Nanobody mutations against a Pseudomonas phage head protein

A tryptophan on one of the target's helices was the landmark of this site, with leucines nearby and charged residues around the edges. The target was a phage head protein from an unclassified Pseudomonas, possibly a single domain of it, and the binder was a 112-residue nanobody. Nothing here was measured: every structure and every outcome was computed.

Target sequence: MQSPPCRRWLASHDPFWPRIDLTTLRHALDLCPSVSDVRLELATRVAVDHVAQDLAHWRKVLREQGYRYLEDLPVATDKQPGLACTYLRAVQVQTRQLLQRGFDSAAEVSHE

Starting nanobody sequence: EVQLVESGGGLVQAGGSLRLSCVASGITSIIGAAAWYRQPPGNERDWVATIFPKYLDYADSVKGRFTVSRDNAKNTLYLQMNSLEPEDTATYYCWDYVRKIWGQGTLVTVSS

Here is the predicted structure of the unmutated complex.
């Protein structure tokens, strides 16, 4: 038996945000097999936290209007992506950027 | 009684540029999450781009040519369209996800 499966789902601190499917994310990012599941999870967690913090005020406003989850916002037509899709792509873009900077980035741990 | 009003459409030659505006009127509120759609003559409305406070998502057909931006002080959403092609000919609409409303549309015609 190979090692136990990596975490498939990564949740934001606030349940308003949809969970990230790390398996789907790996495929969407077209990652080299050398990028470990641990490295992917860590980069994704940083991305999720950053996006959620950037949008915290907006989330608060929507929650006050009665929206508990991002998926509760309606779509205009069946053919359009919902806002959950836009959130997931934002996380995807930031995760890619973090992985491209990897452990080479002094900015992640920089005191500068 | 919030209304969305698009403007800035017109006739432009292929390769040209246009900037569309979508103004929220009727109350002093900020467009929070919005999208641009377009309806080519004789066709259904197609998704073009979404703005999700700070985060952007684009249809593949417009990536790199179109840019969405926002001016919160003016309650205005913009669509900058560069390198226009005849296939971009359509009536362009804005959509507000929270208020579930469409604008009236502004016609863009791209001649070859």

Residues are numbered sequentially along each chain, without an antibody numbering scheme. In the starting model, the binder's CDR2 lay against the target's helical residues, including that tryptophan, W58, while CDR3 and part of the framework met a target loop running from L73 to P81. Each mutant was made from the best design so far and compared with it.

Mutant 1. I30T+I31L+D57N was predicted to be tolerated and was not kept. The CDR1 positions 30 and 31 had no steady contact with the target before or after. In CDR2, D57 had lain against target T86 and formed a salt bridge with target R89, whereas the neutral asparagine touched only T86. The salt bridge therefore seemed dispensable in this setting.

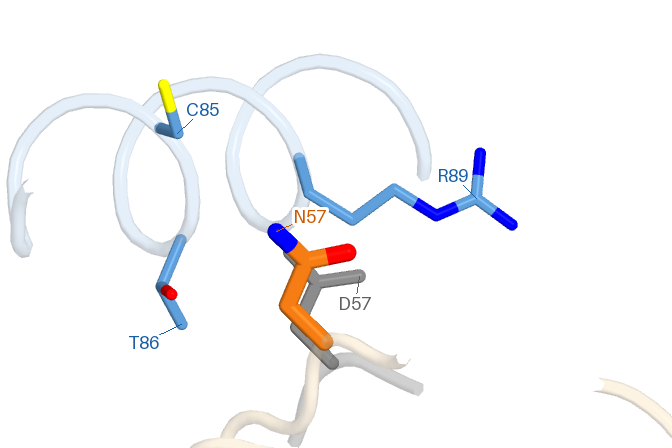
D57N beside target C85, T86 and R89, with the old side chain gray, the new one orange and target residues blue. Each close-up shows one of several predicted models, with close polar atoms joined by dashes; the text counts only contacts that most of the models share.

Mutant 2. G32Q ranked about level with the starting design, which stayed in place. The CDR1 glycine had only grazed target W58, and glutamine provided a side chain that rested against the ring. That extra contact brought no evident benefit.

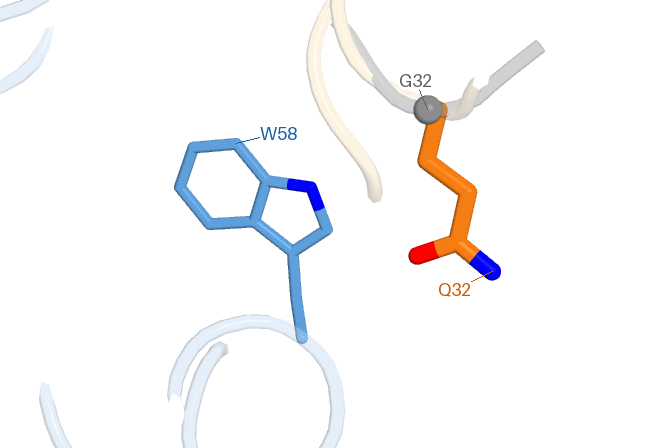
G32Q next to target W58.

Mutant 3. G32L+T50L+Y55F was predicted to be harmful and was dropped. Binder L32 reached target W58 and V61, and L50 touched target T86 as the threonine had. In CDR2, Y55 had sat among target V51, D54, L55 and A90, hydrogen-bonded to D54; phenylalanine, lacking the hydroxyl, gave up all of these and met T86 instead. Binder A33 also lost target L83. The displaced ring was a plausible cause, though the mutations were not separated.

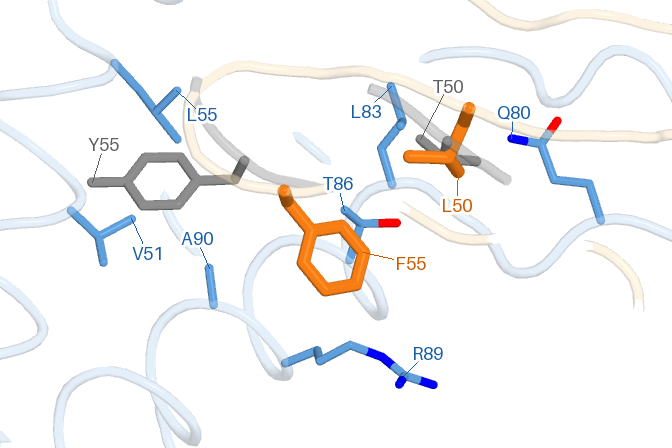
Y55F and T50L among target V51, L55, L83, T86 and A90.

Mutant 4. Y97E ranked worse than the starting design. This CDR3 position touched target L83 with either side chain, while binder F52 lost its contact with target L70. A carboxylate beside a leucine gives up water without gaining a charged partner, which probably explained the cost.

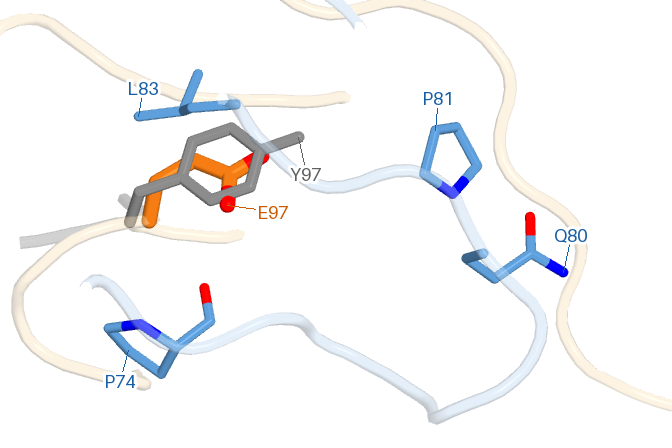
Y97E near target P74, Q80, P81 and L83.

Mutant 5. G32Q+F52L was predicted to be advantageous and became the best design so far. Q32 again rested on target W58. In CDR2, F52 had reached target W17, L55, W58, L70, L83, T86 and Y87; the smaller leucine kept only W58, L83 and T86, and binder A33 lost L83. Since G32Q alone had changed little, F52L was the likelier source of the gain. Leucine may have fitted this hydrophobic patch more easily, but the contacts alone did not explain the result.

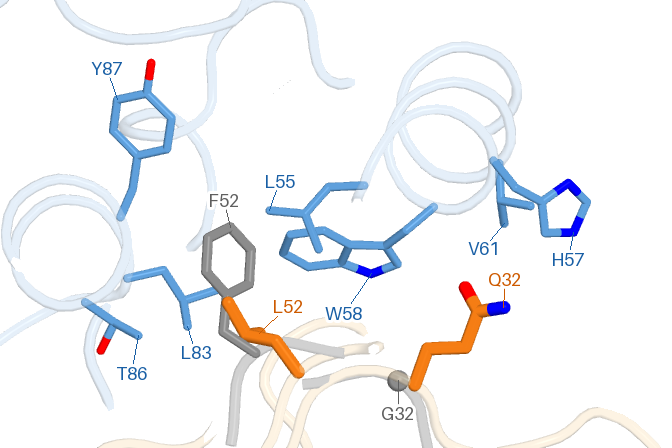
F52L and G32Q with target L55, W58, V61, L83, T86 and Y87.

Mutant 6. L52F+D57Y+Y97H was far less likely to bind, by the model. The restored phenylalanine recovered most of its former contacts. Binder D57, which in the best design so far also hydrogen-bonded to target T86, gave way to a tyrosine that lost this bond and the R89 salt bridge but bonded to the backbone of target A90. H97 stayed on target L83 and bonded to the backbone of target P74. The new bonds did not compensate, and no single mutation could be blamed.

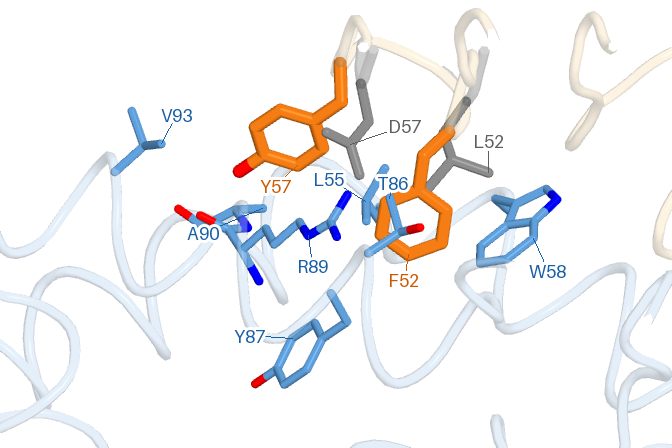
L52F and D57Y beside target L55, W58, T86, Y87, R89 and A90.

Mutant 7. D57L alone was predicted to be severely damaging. Leucine still lay against target T86 and R89 but could form neither the hydrogen bond nor the salt bridge. Binder K63 came near the like-charged target R89, and binder P53 lost target W58; a new hydrogen bond from binder K100 to target Y67 did not offset this. This version of the interface may have depended on the aspartate's polar contacts.

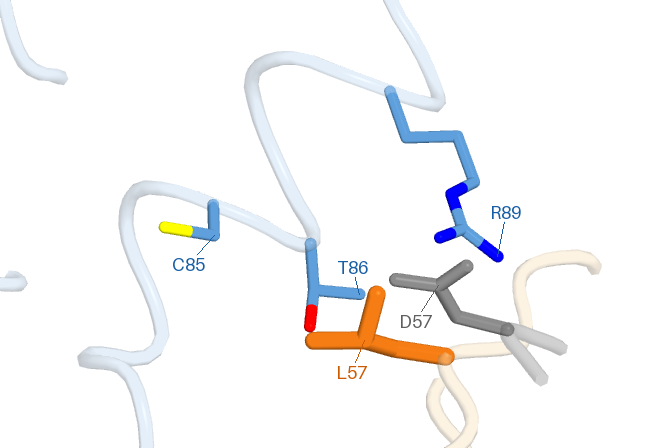
D57L against target C85, T86 and R89.

Mutant 8. A33P+W95V+Y97K ranked far worse. Binder A33 had touched target W58, and in CDR3, W95 had touched target A76 and Y97 target L83. The mutant could not be placed reliably on the target, so its contacts were unknown. A proline constraining CDR1, the loss of a large ring and a charge beside L83 were all possible causes.

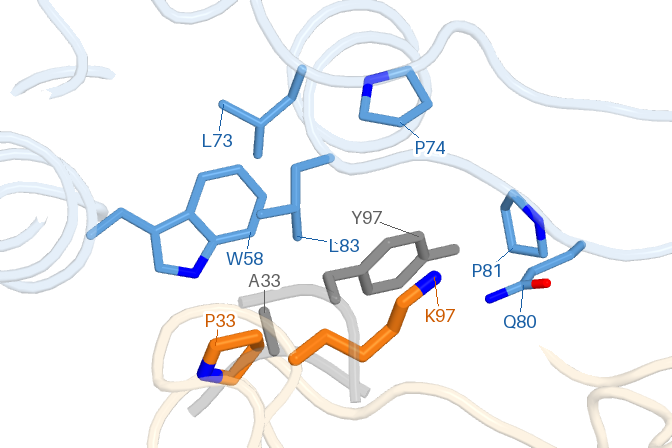
Y97K and A33P with target W58, L73, P74, P81 and L83.

Mutant 9. P53I was predicted to be helpful and was carried forward with G32Q and F52L. Like the proline, isoleucine lay against target L55 and W58. Its neighbours adjusted: binder L52 exchanged target T86 for L55, T50 picked up T86, and D57 lost its hydrogen bond to T86, while K63 moved close to target R89. A branched hydrophobic side chain on a less constrained backbone may have let CDR2 settle better against the helix.

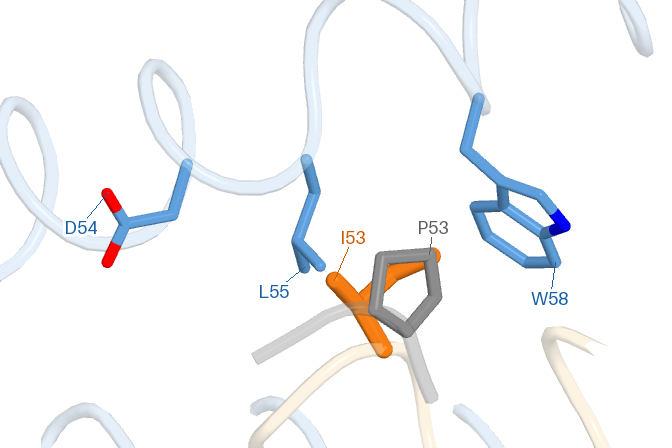
P53I beside target D54, L55 and W58.

Mutant 10. Q32Y+W95M+Y97F ranked worse and was set aside. Y32 kept the contact with target W58, and F97 the one with target L83. Methionine at 95, however, had no steady contact where tryptophan had covered target A76, and binder E44 lost its salt bridge to target K79. A looser hold on the target loop was a reasonable explanation, although W95M was not tested alone.

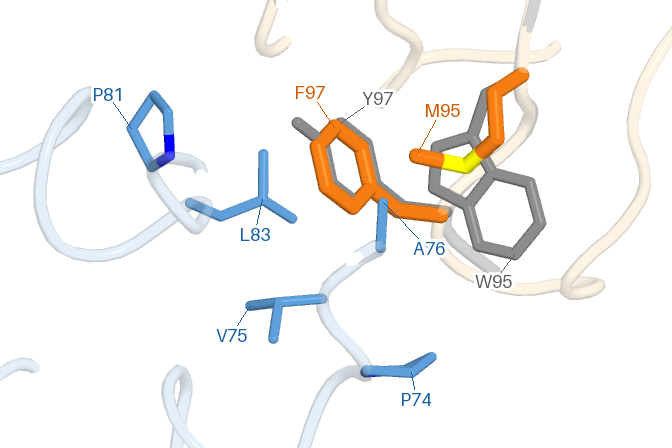
Y97F and W95M near target P74, A76, P81 and L83.

Mutant 11. L52R+Y55H+Y97A was predicted to be very harmful. No dependable model of the complex emerged. The mutations put a charge where binder L52 had met target L55 and W58, shrank the tyrosine that bonded to target D54, and removed the ring beside target L83. Any of these could have contributed.

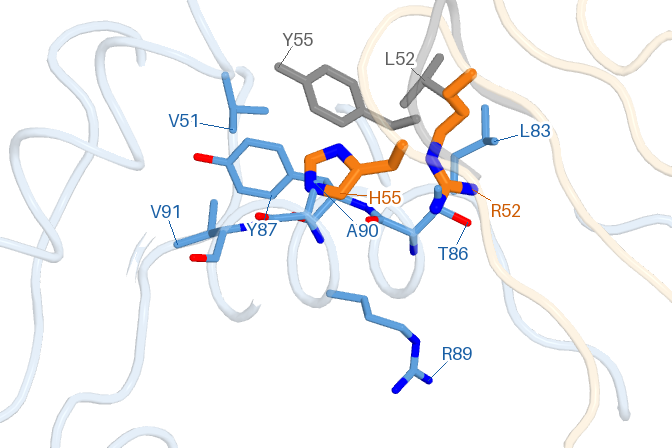
Y55H and L52R, laid onto the earlier design's pose, with target V51, L83, T86, Y87 and A90.

Mutant 12. Q32G+Y97F was predicted to be harmless, leaving the best design so far unchanged. Glycine again made only glancing contact with target W58, and phenylalanine took over the tyrosine's contact with target L83. Binder R45 lost a backbone hydrogen bond to target Q80. Neither the glutamine side chain nor the hydroxyl at 97 appeared to matter much.

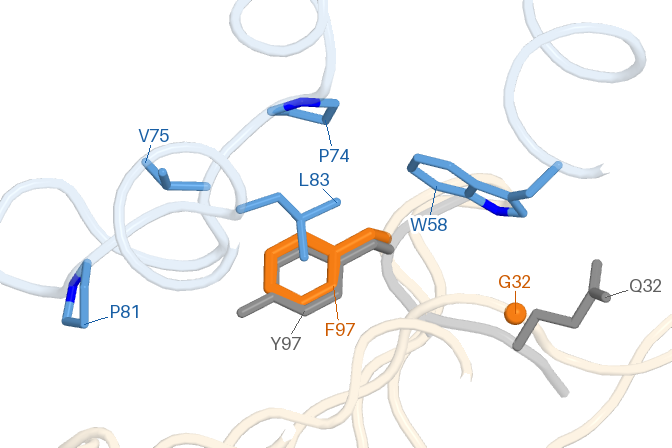
Y97F and Q32G with target W58, P74, P81 and L83.

Mutant 13. Y55A+D57G was much less likely to bind, by the model, and its position on the target was uncertain. The pair removed the ring that had lain among target V51, D54, L55 and A90, together with the side chain facing target T86 and R89. CDR2 was probably left with too little to hold against these helices.

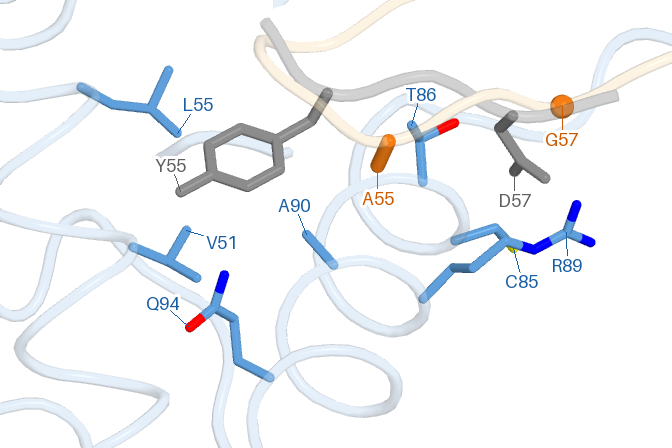
Y55A and D57G near target V51, L55, T86, R89 and A90.

Mutant 14. L52N+D57A+Y97V ranked far below the best design so far. Polar N52 kept target W58 but lost L55, and A57 touched target C85 and T86 without reaching R89. V97 added target L73 and P74 to its L83 contact. Binder Q32 gained contacts with target W58 and V61, while A33 lost W58 and R45 lost its bond to target Q80. Weaker hydrophobic packing in CDR2 may have outweighed the additions.

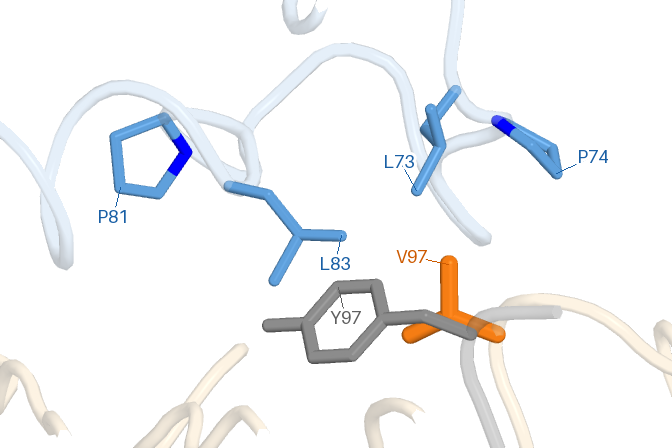
Y97V among target L73, P74, P81 and L83.

Mutant 15. D57L, now in a design carrying P53I, was predicted to be tolerated but was not adopted. Leucine gave up the salt bridge and lay along target C85, T86 and R89. Target Q80 traded backbone hydrogen bonds with binder R45 and W47 for bonds with Y37 and Y97. The contrast with mutant 7 showed how much context mattered: after P53I the aspartate no longer bonded to T86, so there may have been less to lose.

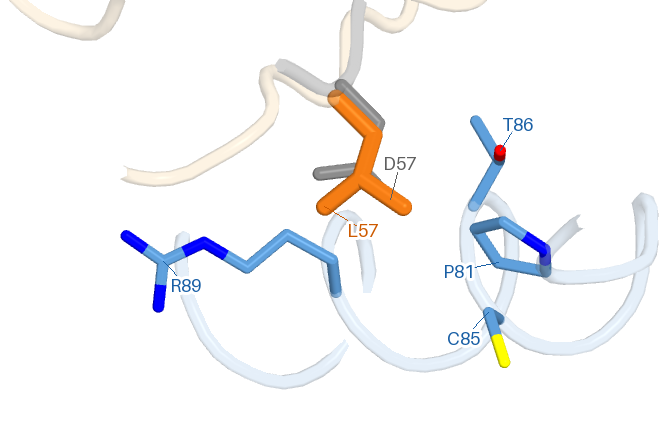
D57L alongside target P81, C85, T86 and R89.

Mutant 16. K54R+Y55V+Y97L was predicted to be strongly damaging, and the nanobody shifted on the target. In CDR2, R54 kept the lysine's salt bridge to target D54 but not its packing. V55 touched target L55 and A90 but lost V51 and D54, including the hydrogen bond. L97 remained on target L83, while binder Q32 left target W58. Suspicion again fell on the loss of Y55, without proof.

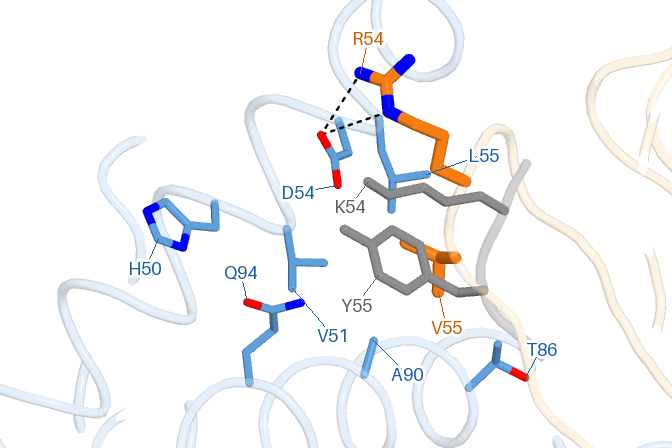
Y55V and K54R with target H50, V51, D54, L55, A90 and Q94.

Mutant 17. Y97F on its own ranked neither better nor worse and was not kept. The ring still rested on target L83, which binder L52 now touched too. The hydroxyl thus looked unnecessary, and the loss in mutant 10 more likely came from Q32Y or W95M.

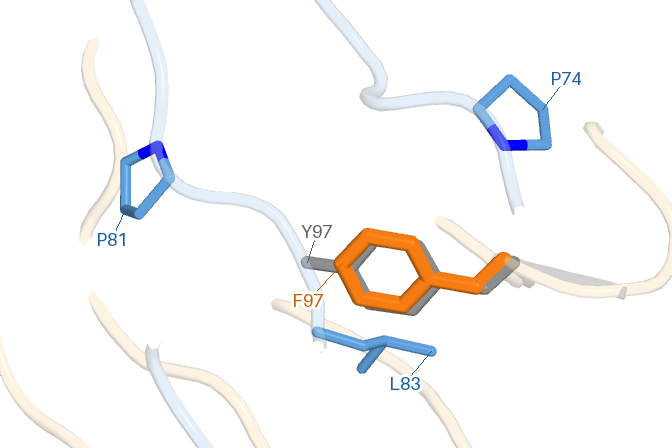
Y97F beside target P74, P81 and L83.

Mutant 18. Q32G+D57L+Y97I ranked better and became the best design so far. G32 only brushed target W58. L57 lost the salt bridge but spread across target P81, C85, T86 and R89, and I97 reached target P74 as well as L83. In the framework, Y37 gained target T77 and a hydrogen bond to Q80, and D46 formed a salt bridge with target K79; R45 and W47 lost their backbone bonds to Q80, and T50 left T86. Q32G and D57L had appeared neutral on this background, which pointed to Y97I or to the combination.

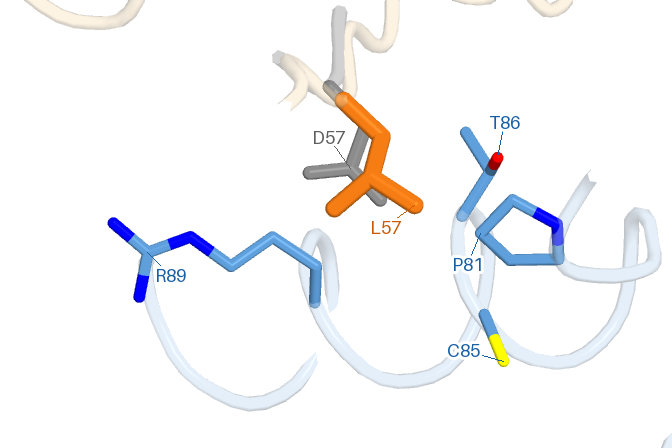
D57L with target P81, C85, T86 and R89.

Mutant 18 was the best design overall. It differed from the start by F52L+P53I+D57L+Y97I, ranked far better, and had a confidently predicted interface.

Final nanobody sequence: EVQLVESGGGLVQAGGSLRLSCVASGITSIIGAAAWYRQPPGNERDWVATILIKYLLYADSVKGRFTVSRDNAKNTLYLQMNSLEPEDTATYYCWDIVRKIWGQGTLVTVSS

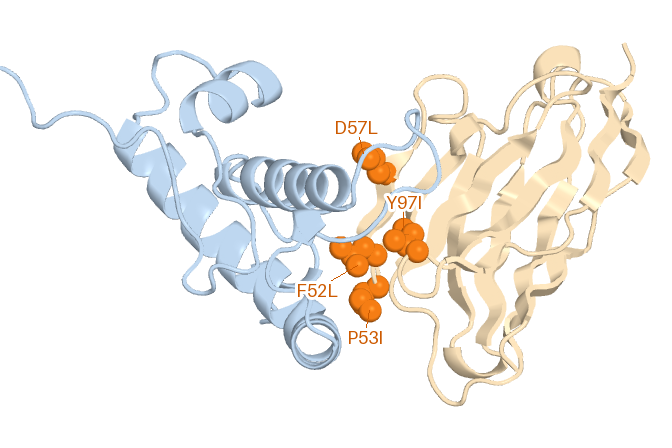
The final complex, with the target pale blue, the binder pale orange and side chains that differ from the start as orange spheres.

For this target, the predictions favored aliphatic side chains on the hydrophobic patches: binder L52 and I53 against target L55 and W58, and I97 against target P74 and L83. Position 57, facing target T86 and R89, accepted leucine once I53 was present, but not in the design just before it. The predictions also favored keeping binder Y55, which packed between the helical residues and hydrogen-bonded to target D54 and Q94, and W95 over target A76. Every mutant that replaced either fared worse, though always with other mutations present. Salt bridges from binder K54 to target D54 and from binder D46 to target K79 completed the final model.

The choices to avoid, as predicted, were an acid at 97 and, less certainly, polar or charged residues at 52 and stripping 55 and 57 down to small side chains. Extra contact with target W58 from position 32 offered little, and a longer set of contacts did not in itself mean a better rank.